The binder covered a largely helical surface of a bacterial UPF0033 domain-containing protein, where a hydrophobic patch lay beside several acidic side chains. All structures and binding effects described here were computational predictions rather than laboratory measurements.

Target sequence: MNTVLDKDVLEESERKFRAQEVDKELNLKGKVCPYTFIESMLALEDMEIGDVLRVIVDYPPAVCDVPKSLKNEGYEILDVRPVNETDWAILVKNTEFK

Starting sequence of the 71-residue minibinder: SNDKRAIYRALFVRFGRKILKNPDPEDILRYVEEFMDELMDDDDDDDDDVRWYLAQVAQIRDYVREVLKKR

Modelled complex:
Amino acid sequence: MNTVLDKDVLEESERKFRAQEVDKELNLKGKVCPYTFIESMLALEDMEIGDVLRVIVDYPPAVCDVPKSLKNEGYEILDVRPVNETDWAILVKNTEFK
Amino acid sequence: SNDKRAIYRALFVRFGRKILKNPDPEDILRYVEEFMDELMDDDDDDDDDVRWYLAQVAQIRDYVREVLKKR
């Protein structure tokens, strides 16, 4: 097996990424945990209920840790997908605190 | 319970704003101590929410301590 990521899967993910409609994008490339979580949470605190935040990360642990942490805070994770070979997009809805 | 979690979350948000506004490592360590003291005053250090927020702040403390070692 010479392919870690299927090109067709990555191209489809990039297409879905470009089609996403968001209220705010937060670029966290170069940031590490837990700063990735903290910055995401603070952005959501300053947004309207029902708004959609897209978080961009390139730190592999954040791909799992940020959605997990945001779910723990009561936010809804709508999507997690690669943007390219190194970057990931996390789509989160600013729901009412539960 | 939910009202305690709301208090812990508010304290954590305040902490987060402080460390992003002032990234000086020595000041961040002071903010960490202030946050931990505030959480311990609730007399419920076995609470899963308390433990979770303390773990997040401990990661920052450890990171900042490593930064200071390199000075």

Binder helices 1 and 3 formed the starting interface. Each variant was made from, and compared with, the best design up to that point, termed the template. All mutations were in the binder, and the residues they contacted belonged to the target.

## Variant 1: R9F/V13I

In binder helix 1, Arg9 formed salt bridges with target Glu45 and Glu73, hydrogen-bonded to Tyr75 and lay against Met41; Val13 touched Leu42 and Glu45. The predicted effect of R9F/V13I on binding was strongly unfavorable. Phe9 retained only Met41, while Ile13 added Met41 to the valine's contacts. Losing the arginine's polar network was the likelier cause, although the mutations were not separated.

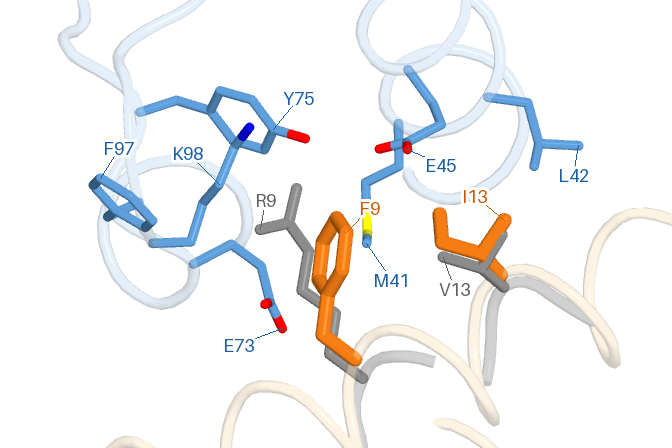
R9F/V13I near target Met41, Glu45, Glu73 and Tyr75, with old side chains in gray, new ones in orange and target residues in blue. Each close-up shows one of several predicted models, with close polar atoms joined by dashes; the description keeps to bonds found in a majority of the models.

## Variant 2: R9Q/F12M

Binder Arg9 bridged the two target glutamates, and Phe12, a turn along helix 1, rested on Phe37, Ile38 and Met41. R9Q/F12M greatly decreased the binder's computed affinity. Gln9 hydrogen-bonded to Glu73, including its backbone, but could form no salt bridges, and Met12 lost Phe37. Both the missing charge and the missing ring may have contributed.

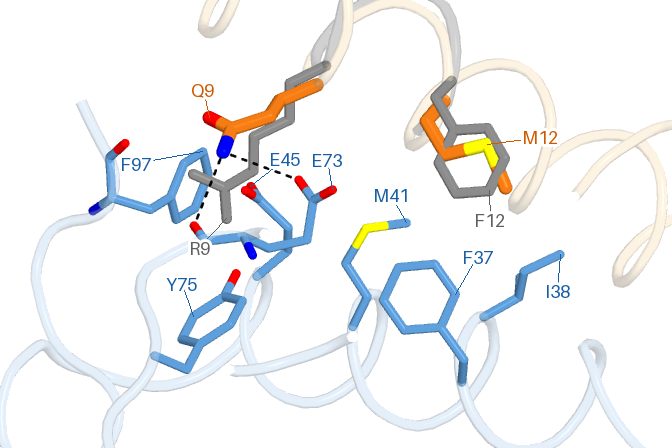
R9Q/F12M with target Phe37, Ile38, Met41, Glu45 and Glu73.

## Variant 3: Y63W

Tyr63, in binder helix 3, lay against target Tyr35. In the model, Y63W reduced binding. Trp63 only grazed Tyr35, and binder Ile60 lost contact with Ile38, suggesting that the larger indole fitted poorly and disturbed neighboring packing.

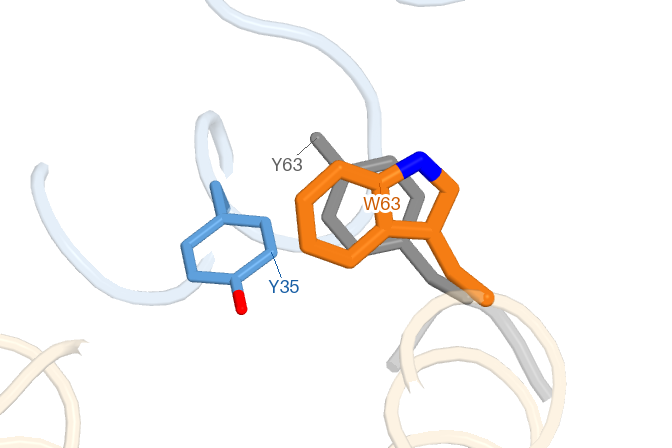
Y63W beside target Tyr35.

## Variant 4: F12Y/I28Q

Binder Phe12 occupied the hydrophobic patch of target Phe37, Ile38 and Met41, while Ile28 in helix 2 only brushed Tyr35. F12Y/I28Q was predicted to make the binder bind worse. Tyr12 lost Ile38, and Gln28 hydrogen-bonded to Tyr35. Binder Leu20 exchanged Tyr35 for Ile38, and Gln59 left Pro34. A hydroxyl may have suited the nonpolar patch poorly, but its effect was not isolated.

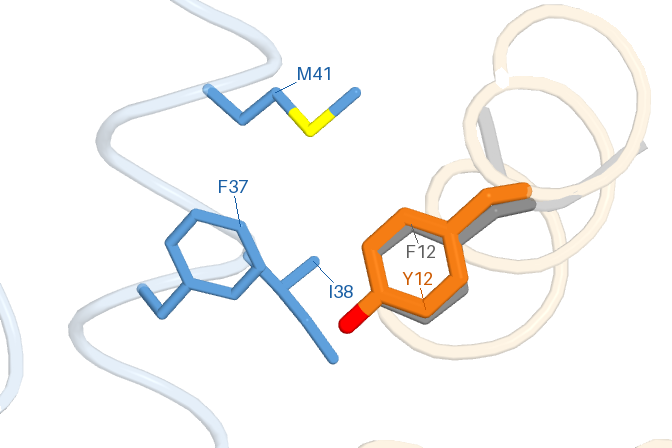
F12Y with target Phe37, Ile38 and Met41.

## Variant 5: I28N

Binder Ile28, with its marginal contact to target Tyr35, was next mutated alone. I28N left the modelled interaction about as strong as before, and the template was unchanged. Asn28 had no stable partner, and binder Leu20 again moved from Tyr35 to Ile38. The isoleucine apparently contributed little.

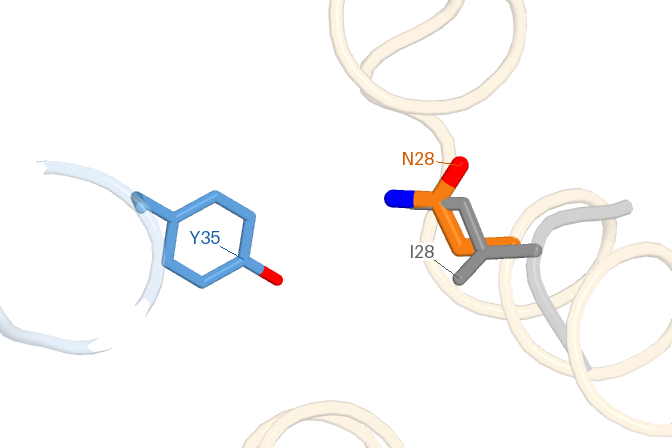
I28N near target Tyr35.

## Variant 6: W52F/Q59L

In binder helix 3, Trp52 covered target Phe37, Ser69 and Asn72, and Gln59 touched Pro34. The predicted effect of W52F/Q59L was essentially null, and it was not adopted. Phe52 kept only Phe37, while Leu59 still met Pro34. Either the lost contacts mattered little here or the more hydrophobic leucine compensated.

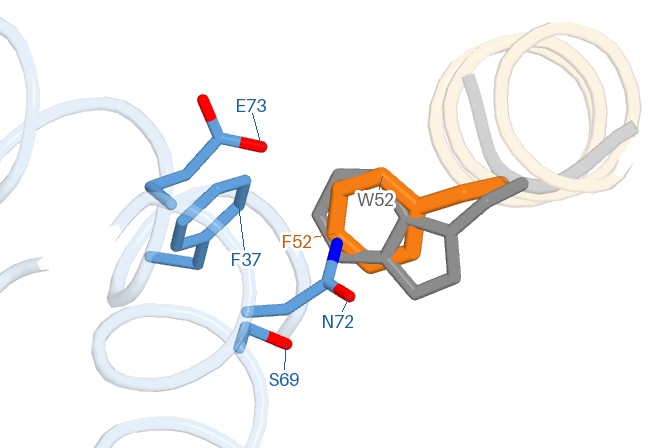
W52F with target Phe37, Ser69, Asn72 and Glu73.

## Variant 7: G16A/Y53R

Gly16 in binder helix 1 scarcely reached target Ile38 and Leu42; Tyr53 in helix 3 lay against Glu73 and hydrogen-bonded to it. G16A/Y53R increased the computed affinity, and the variant became the template. Ala16 rested on Leu42, and Arg53 formed a salt bridge with Glu73. Binder Arg5 lost its hydrogen bond to the Asn72 backbone, Arg9 lost Met41, and Val13 lost Leu42. Alanine plausibly filled a small gap and stabilized the helix, while arginine complemented the acidic surface, but neither could be credited alone.

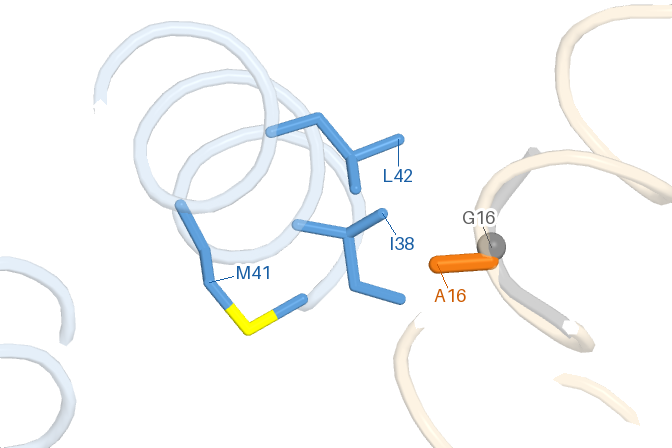
G16A with target Ile38, Met41 and Leu42.

## Variant 8: A6L

Ala6, early in binder helix 1, had no stable target contact. A6L did not appreciably alter predicted binding and was not kept. Leu6 reached Phe97 near the target's C terminus, a peripheral contact that seemed to add little.

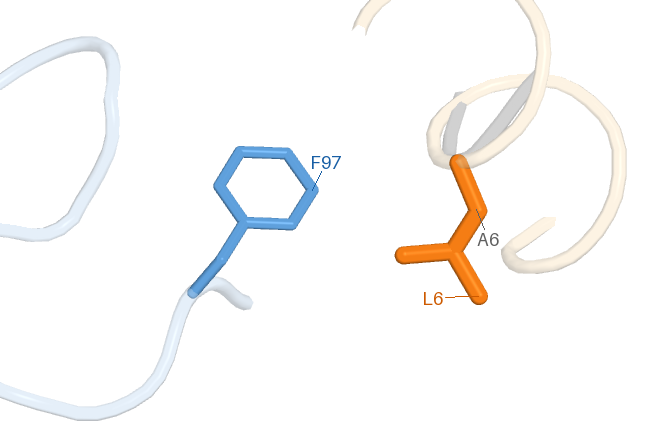
A6L beside target Phe97.

## Variant 9: L20I/I60L

Binder Leu20 in helix 1 touched target Tyr35, Glu39 and Leu42, and Ile60 in helix 3 touched Pro34, Tyr35 and Ile38. With L20I/I60L, the binder was expected to bind about as well as the template, which was retained. Ile20 traded Tyr35 for Ile38, while Leu60 and binder Phe12 both lost Ile38. These isomeric swaps may have redistributed the packing without improving it.

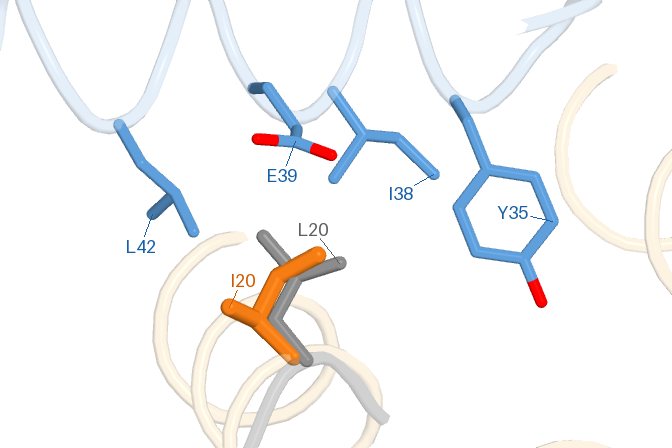
L20I with target Tyr35, Ile38, Glu39 and Leu42.

## Variant 10: Y63L

Binder Tyr63, whose ring met target Tyr35, was replaced by leucine. Y63L strengthened the predicted interaction and was carried into the template. Leu63 kept the Tyr35 contact, and binder Arg5 regained its hydrogen bond to the Asn72 backbone. Together with Y63W, this suggested that a compact hydrophobic side chain fitted here better than a bulky aromatic one.

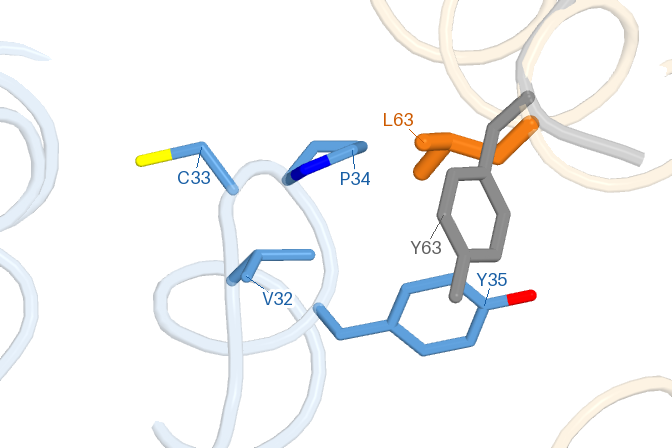
Y63L with target Val32, Cys33, Pro34 and Tyr35.

## Variant 11: D42E

Asp42 lay in a binder loop, without lasting target contacts. The computed effect of D42E on binding was negligible, so the template stood. Glu42 likewise found no partner, as was reasonable for a charge-preserving change away from the interface.

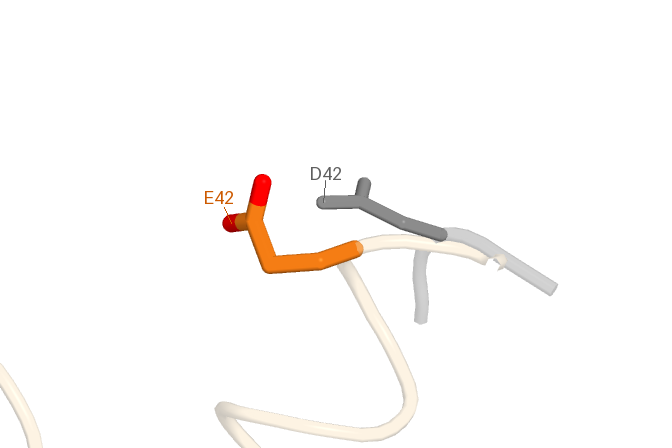
D42E, with no target residue close enough to be drawn.

## Variant 12: V13L

Binder Val13 now rested on target Met41 and Glu45. V13L left the predicted affinity largely unaltered and was not retained. Leu13 had the same partners, while binder Arg5 and Arg9 reached Phe97 and Arg9 recovered Met41. The site apparently accepted the extra carbon without benefiting from it.

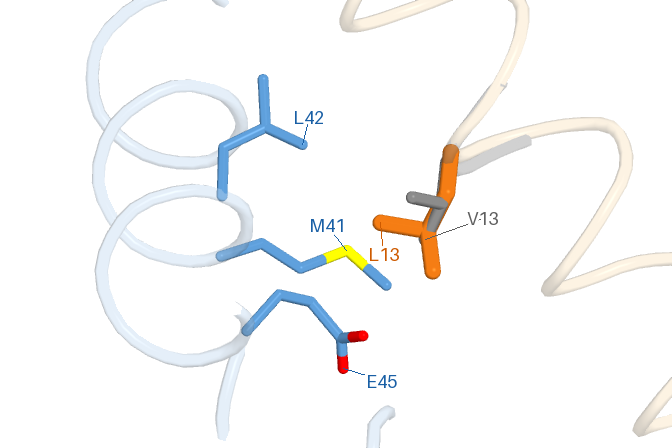
V13L with target Met41, Leu42 and Glu45.

## Variant 13: V13L/I60L

Binder Val13 touched target Met41 and Glu45, and Ile60 spanned Pro34, Tyr35 and Ile38. In this template, V13L/I60L reduced modelled binding. Leu13 kept its partners, but Leu60 lost Ile38. Binder Arg17 lost its salt bridge with Asp46 and Ile19 left Tyr35, although Arg5 gained Phe97 and the Lys98 backbone, and Arg9 gained Met41. Since V13L alone was neutral, I60L or the combination was probably responsible. I60L had been tolerated alongside L20I, so its cost seemed to depend on context.

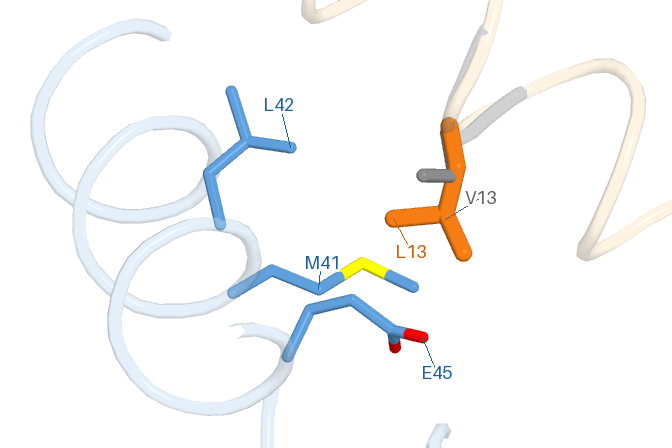
V13L with target Met41, Leu42 and Glu45.

## Variant 14: A16R

Binder Ala16 sat against target Leu42. A16R was predicted to make the binder bind far worse. No reliable bound arrangement emerged, so new contacts could not be assigned. A long, charged side chain probably could not fit where a methyl group had faced the target helix.

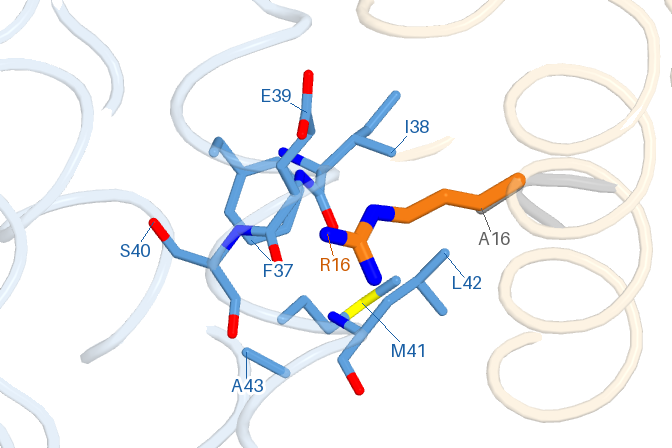
A16R laid onto the template's pose, near target Ile38, Glu39, Met41 and Leu42.

## Variant 15: L20F/W52F

Binder Leu20 contacted target Tyr35, Glu39 and Leu42, while Trp52 covered Phe37, Ser69, Asn72 and Glu73. L20F/W52F greatly weakened the computed interaction. Phe20 lost Tyr35, and Phe52 kept only Asn72; binder Val13 also lost Met41, and Ile60 lost Tyr35. The earlier tolerance of W52F cast suspicion on the rigid ring at position 20, although that variant had a different template and partner mutation.

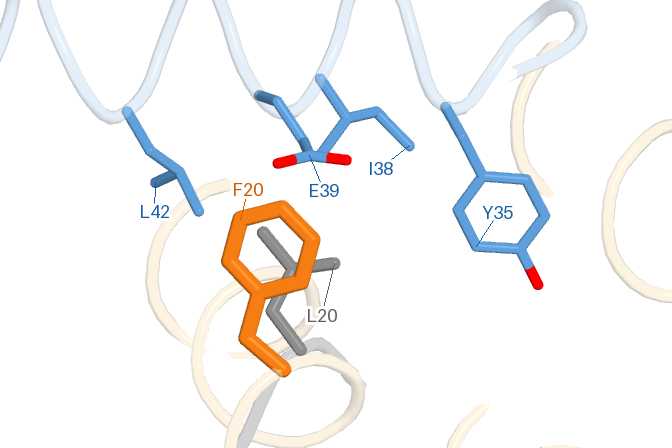
L20F with target Tyr35, Ile38, Glu39 and Leu42.

## Variant 16: A6L/V13L

Binder Ala6 lacked a stable partner, and Val13 lay against target Met41 and Glu45. The predicted effect of A6L/V13L was close to null, and neither mutation was kept. Leu6 reached Phe97, Leu13 preserved the valine's contacts, and binder Arg9 regained Met41. As with each mutation alone, added hydrophobic bulk seemed to offer little here.

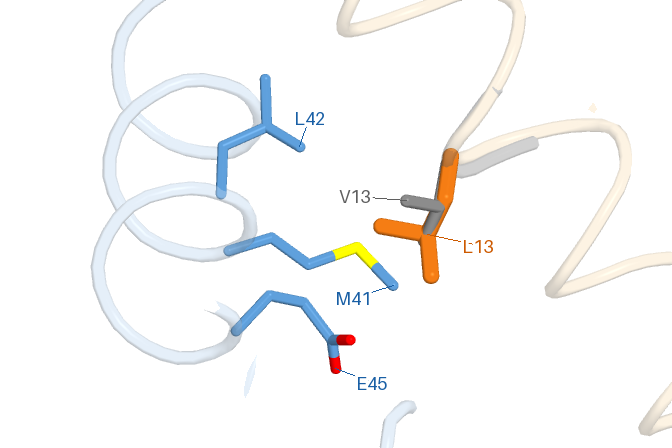
V13L with target Met41, Leu42 and Glu45.

## Variant 17: R5E/R9E

Binder Arg5 hydrogen-bonded to the backbone of target Asn72; Arg9 paired with Glu45 and Glu73, hydrogen-bonded to Tyr75 and touched Lys98. R5E/R9E sharply decreased the expected affinity. The binder could no longer be placed on the target with confidence. Reversing both charges presumably turned attraction to the glutamates into repulsion, though the share of each mutation was unresolved.

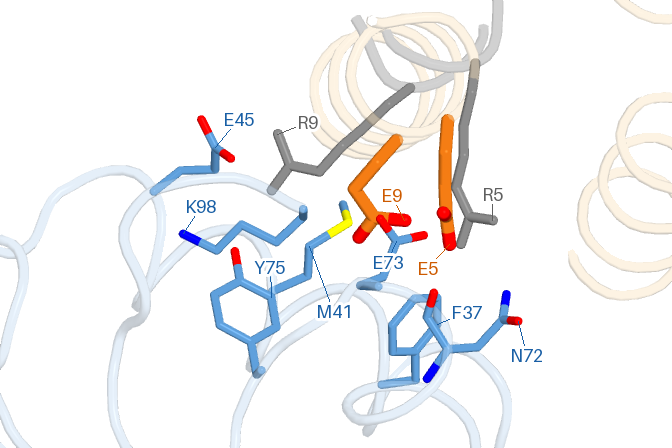
R5E/R9E laid onto the template's pose, near target Glu45, Asn72, Glu73 and Tyr75.

## Variant 18: F12R/L63S

Binder Phe12 lay on target Phe37, Ile38 and Met41, and Leu63 on Tyr35. F12R/L63S greatly reduced predicted binding. The binder shifted, with Arg12 abandoning Phe37 and Ile38 to engage Glu45, Glu73, Tyr75, Met41 and Phe97, and Ser63 making no stable contact. Binder Arg9 lost Glu73 and Tyr75 but reached Phe97, Arg5 lost Asn72, and Tyr8 gained Glu73. The new salt bridges seemed largely to displace existing ones, while hydrophobic packing was lost at both mutated sites.

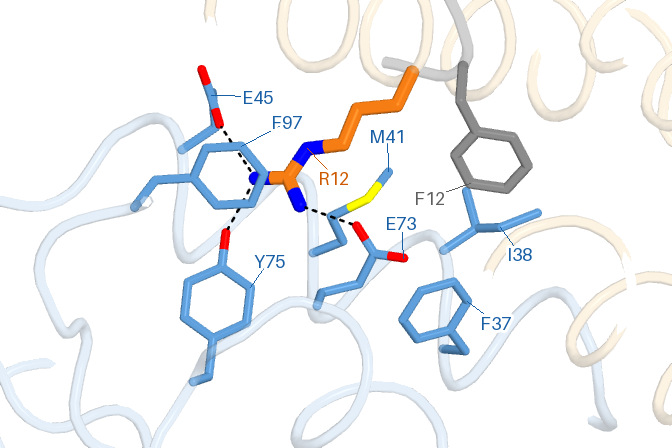
F12R with target Phe37, Ile38, Met41, Glu45, Glu73 and Tyr75.

## Final design and preferences of the target

The best design carried G16A/Y53R/Y63L. It was predicted to bind far better than the starting design, with a confidently modelled interface.

Final sequence: SNDKRAIYRALFVRFARKILKNPDPEDILRYVEEFMDELMDDDDDDDDDVRWRLAQVAQIRDLVREVLKKR

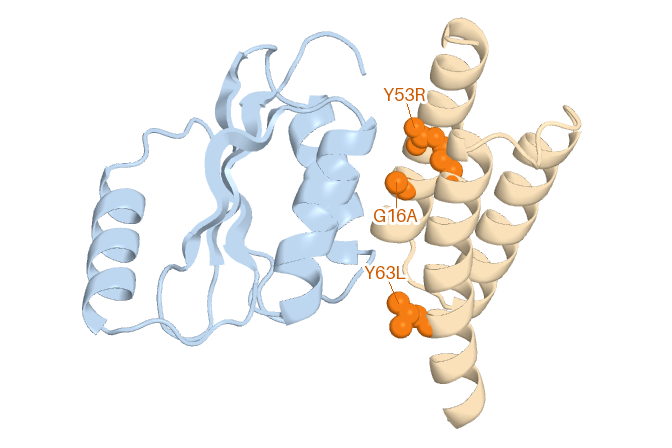
The final complex, with the target in pale blue, the binder in pale orange and side chains that differ from the start as orange spheres.

At the target's acidic sites, the predictions favored positive charge: binder Arg9 between Glu45, Glu73 and Tyr75, supported by Arg53 at Glu73 and Arg17 at Asp46, with Arg5 at the Asn72 backbone. Every variant lacking Arg9 was predicted to bind far worse, although each carried a second mutation.

On the hydrophobic patch, they favored close fit over bulk. This meant binder Phe12 over Phe37, Ile38 and Met41, a small Ala16 against Leu42, and aliphatic Ile19, Leu20, Ile60 and Leu63 around Tyr35. Binder Trp52 covered Phe37 and the adjacent helix, though phenylalanine was tolerated there in one setting. Positions 6, 13, 28 and 42 accepted the individual substitutions tried without predicted gain.

The predictions argued against a long, charged residue at position 16 and tryptophan at 63. On the weaker evidence of paired mutations, they also disfavored acidic residues at 5 and 9, an aromatic ring at 20, and polar replacements at 12 and 63.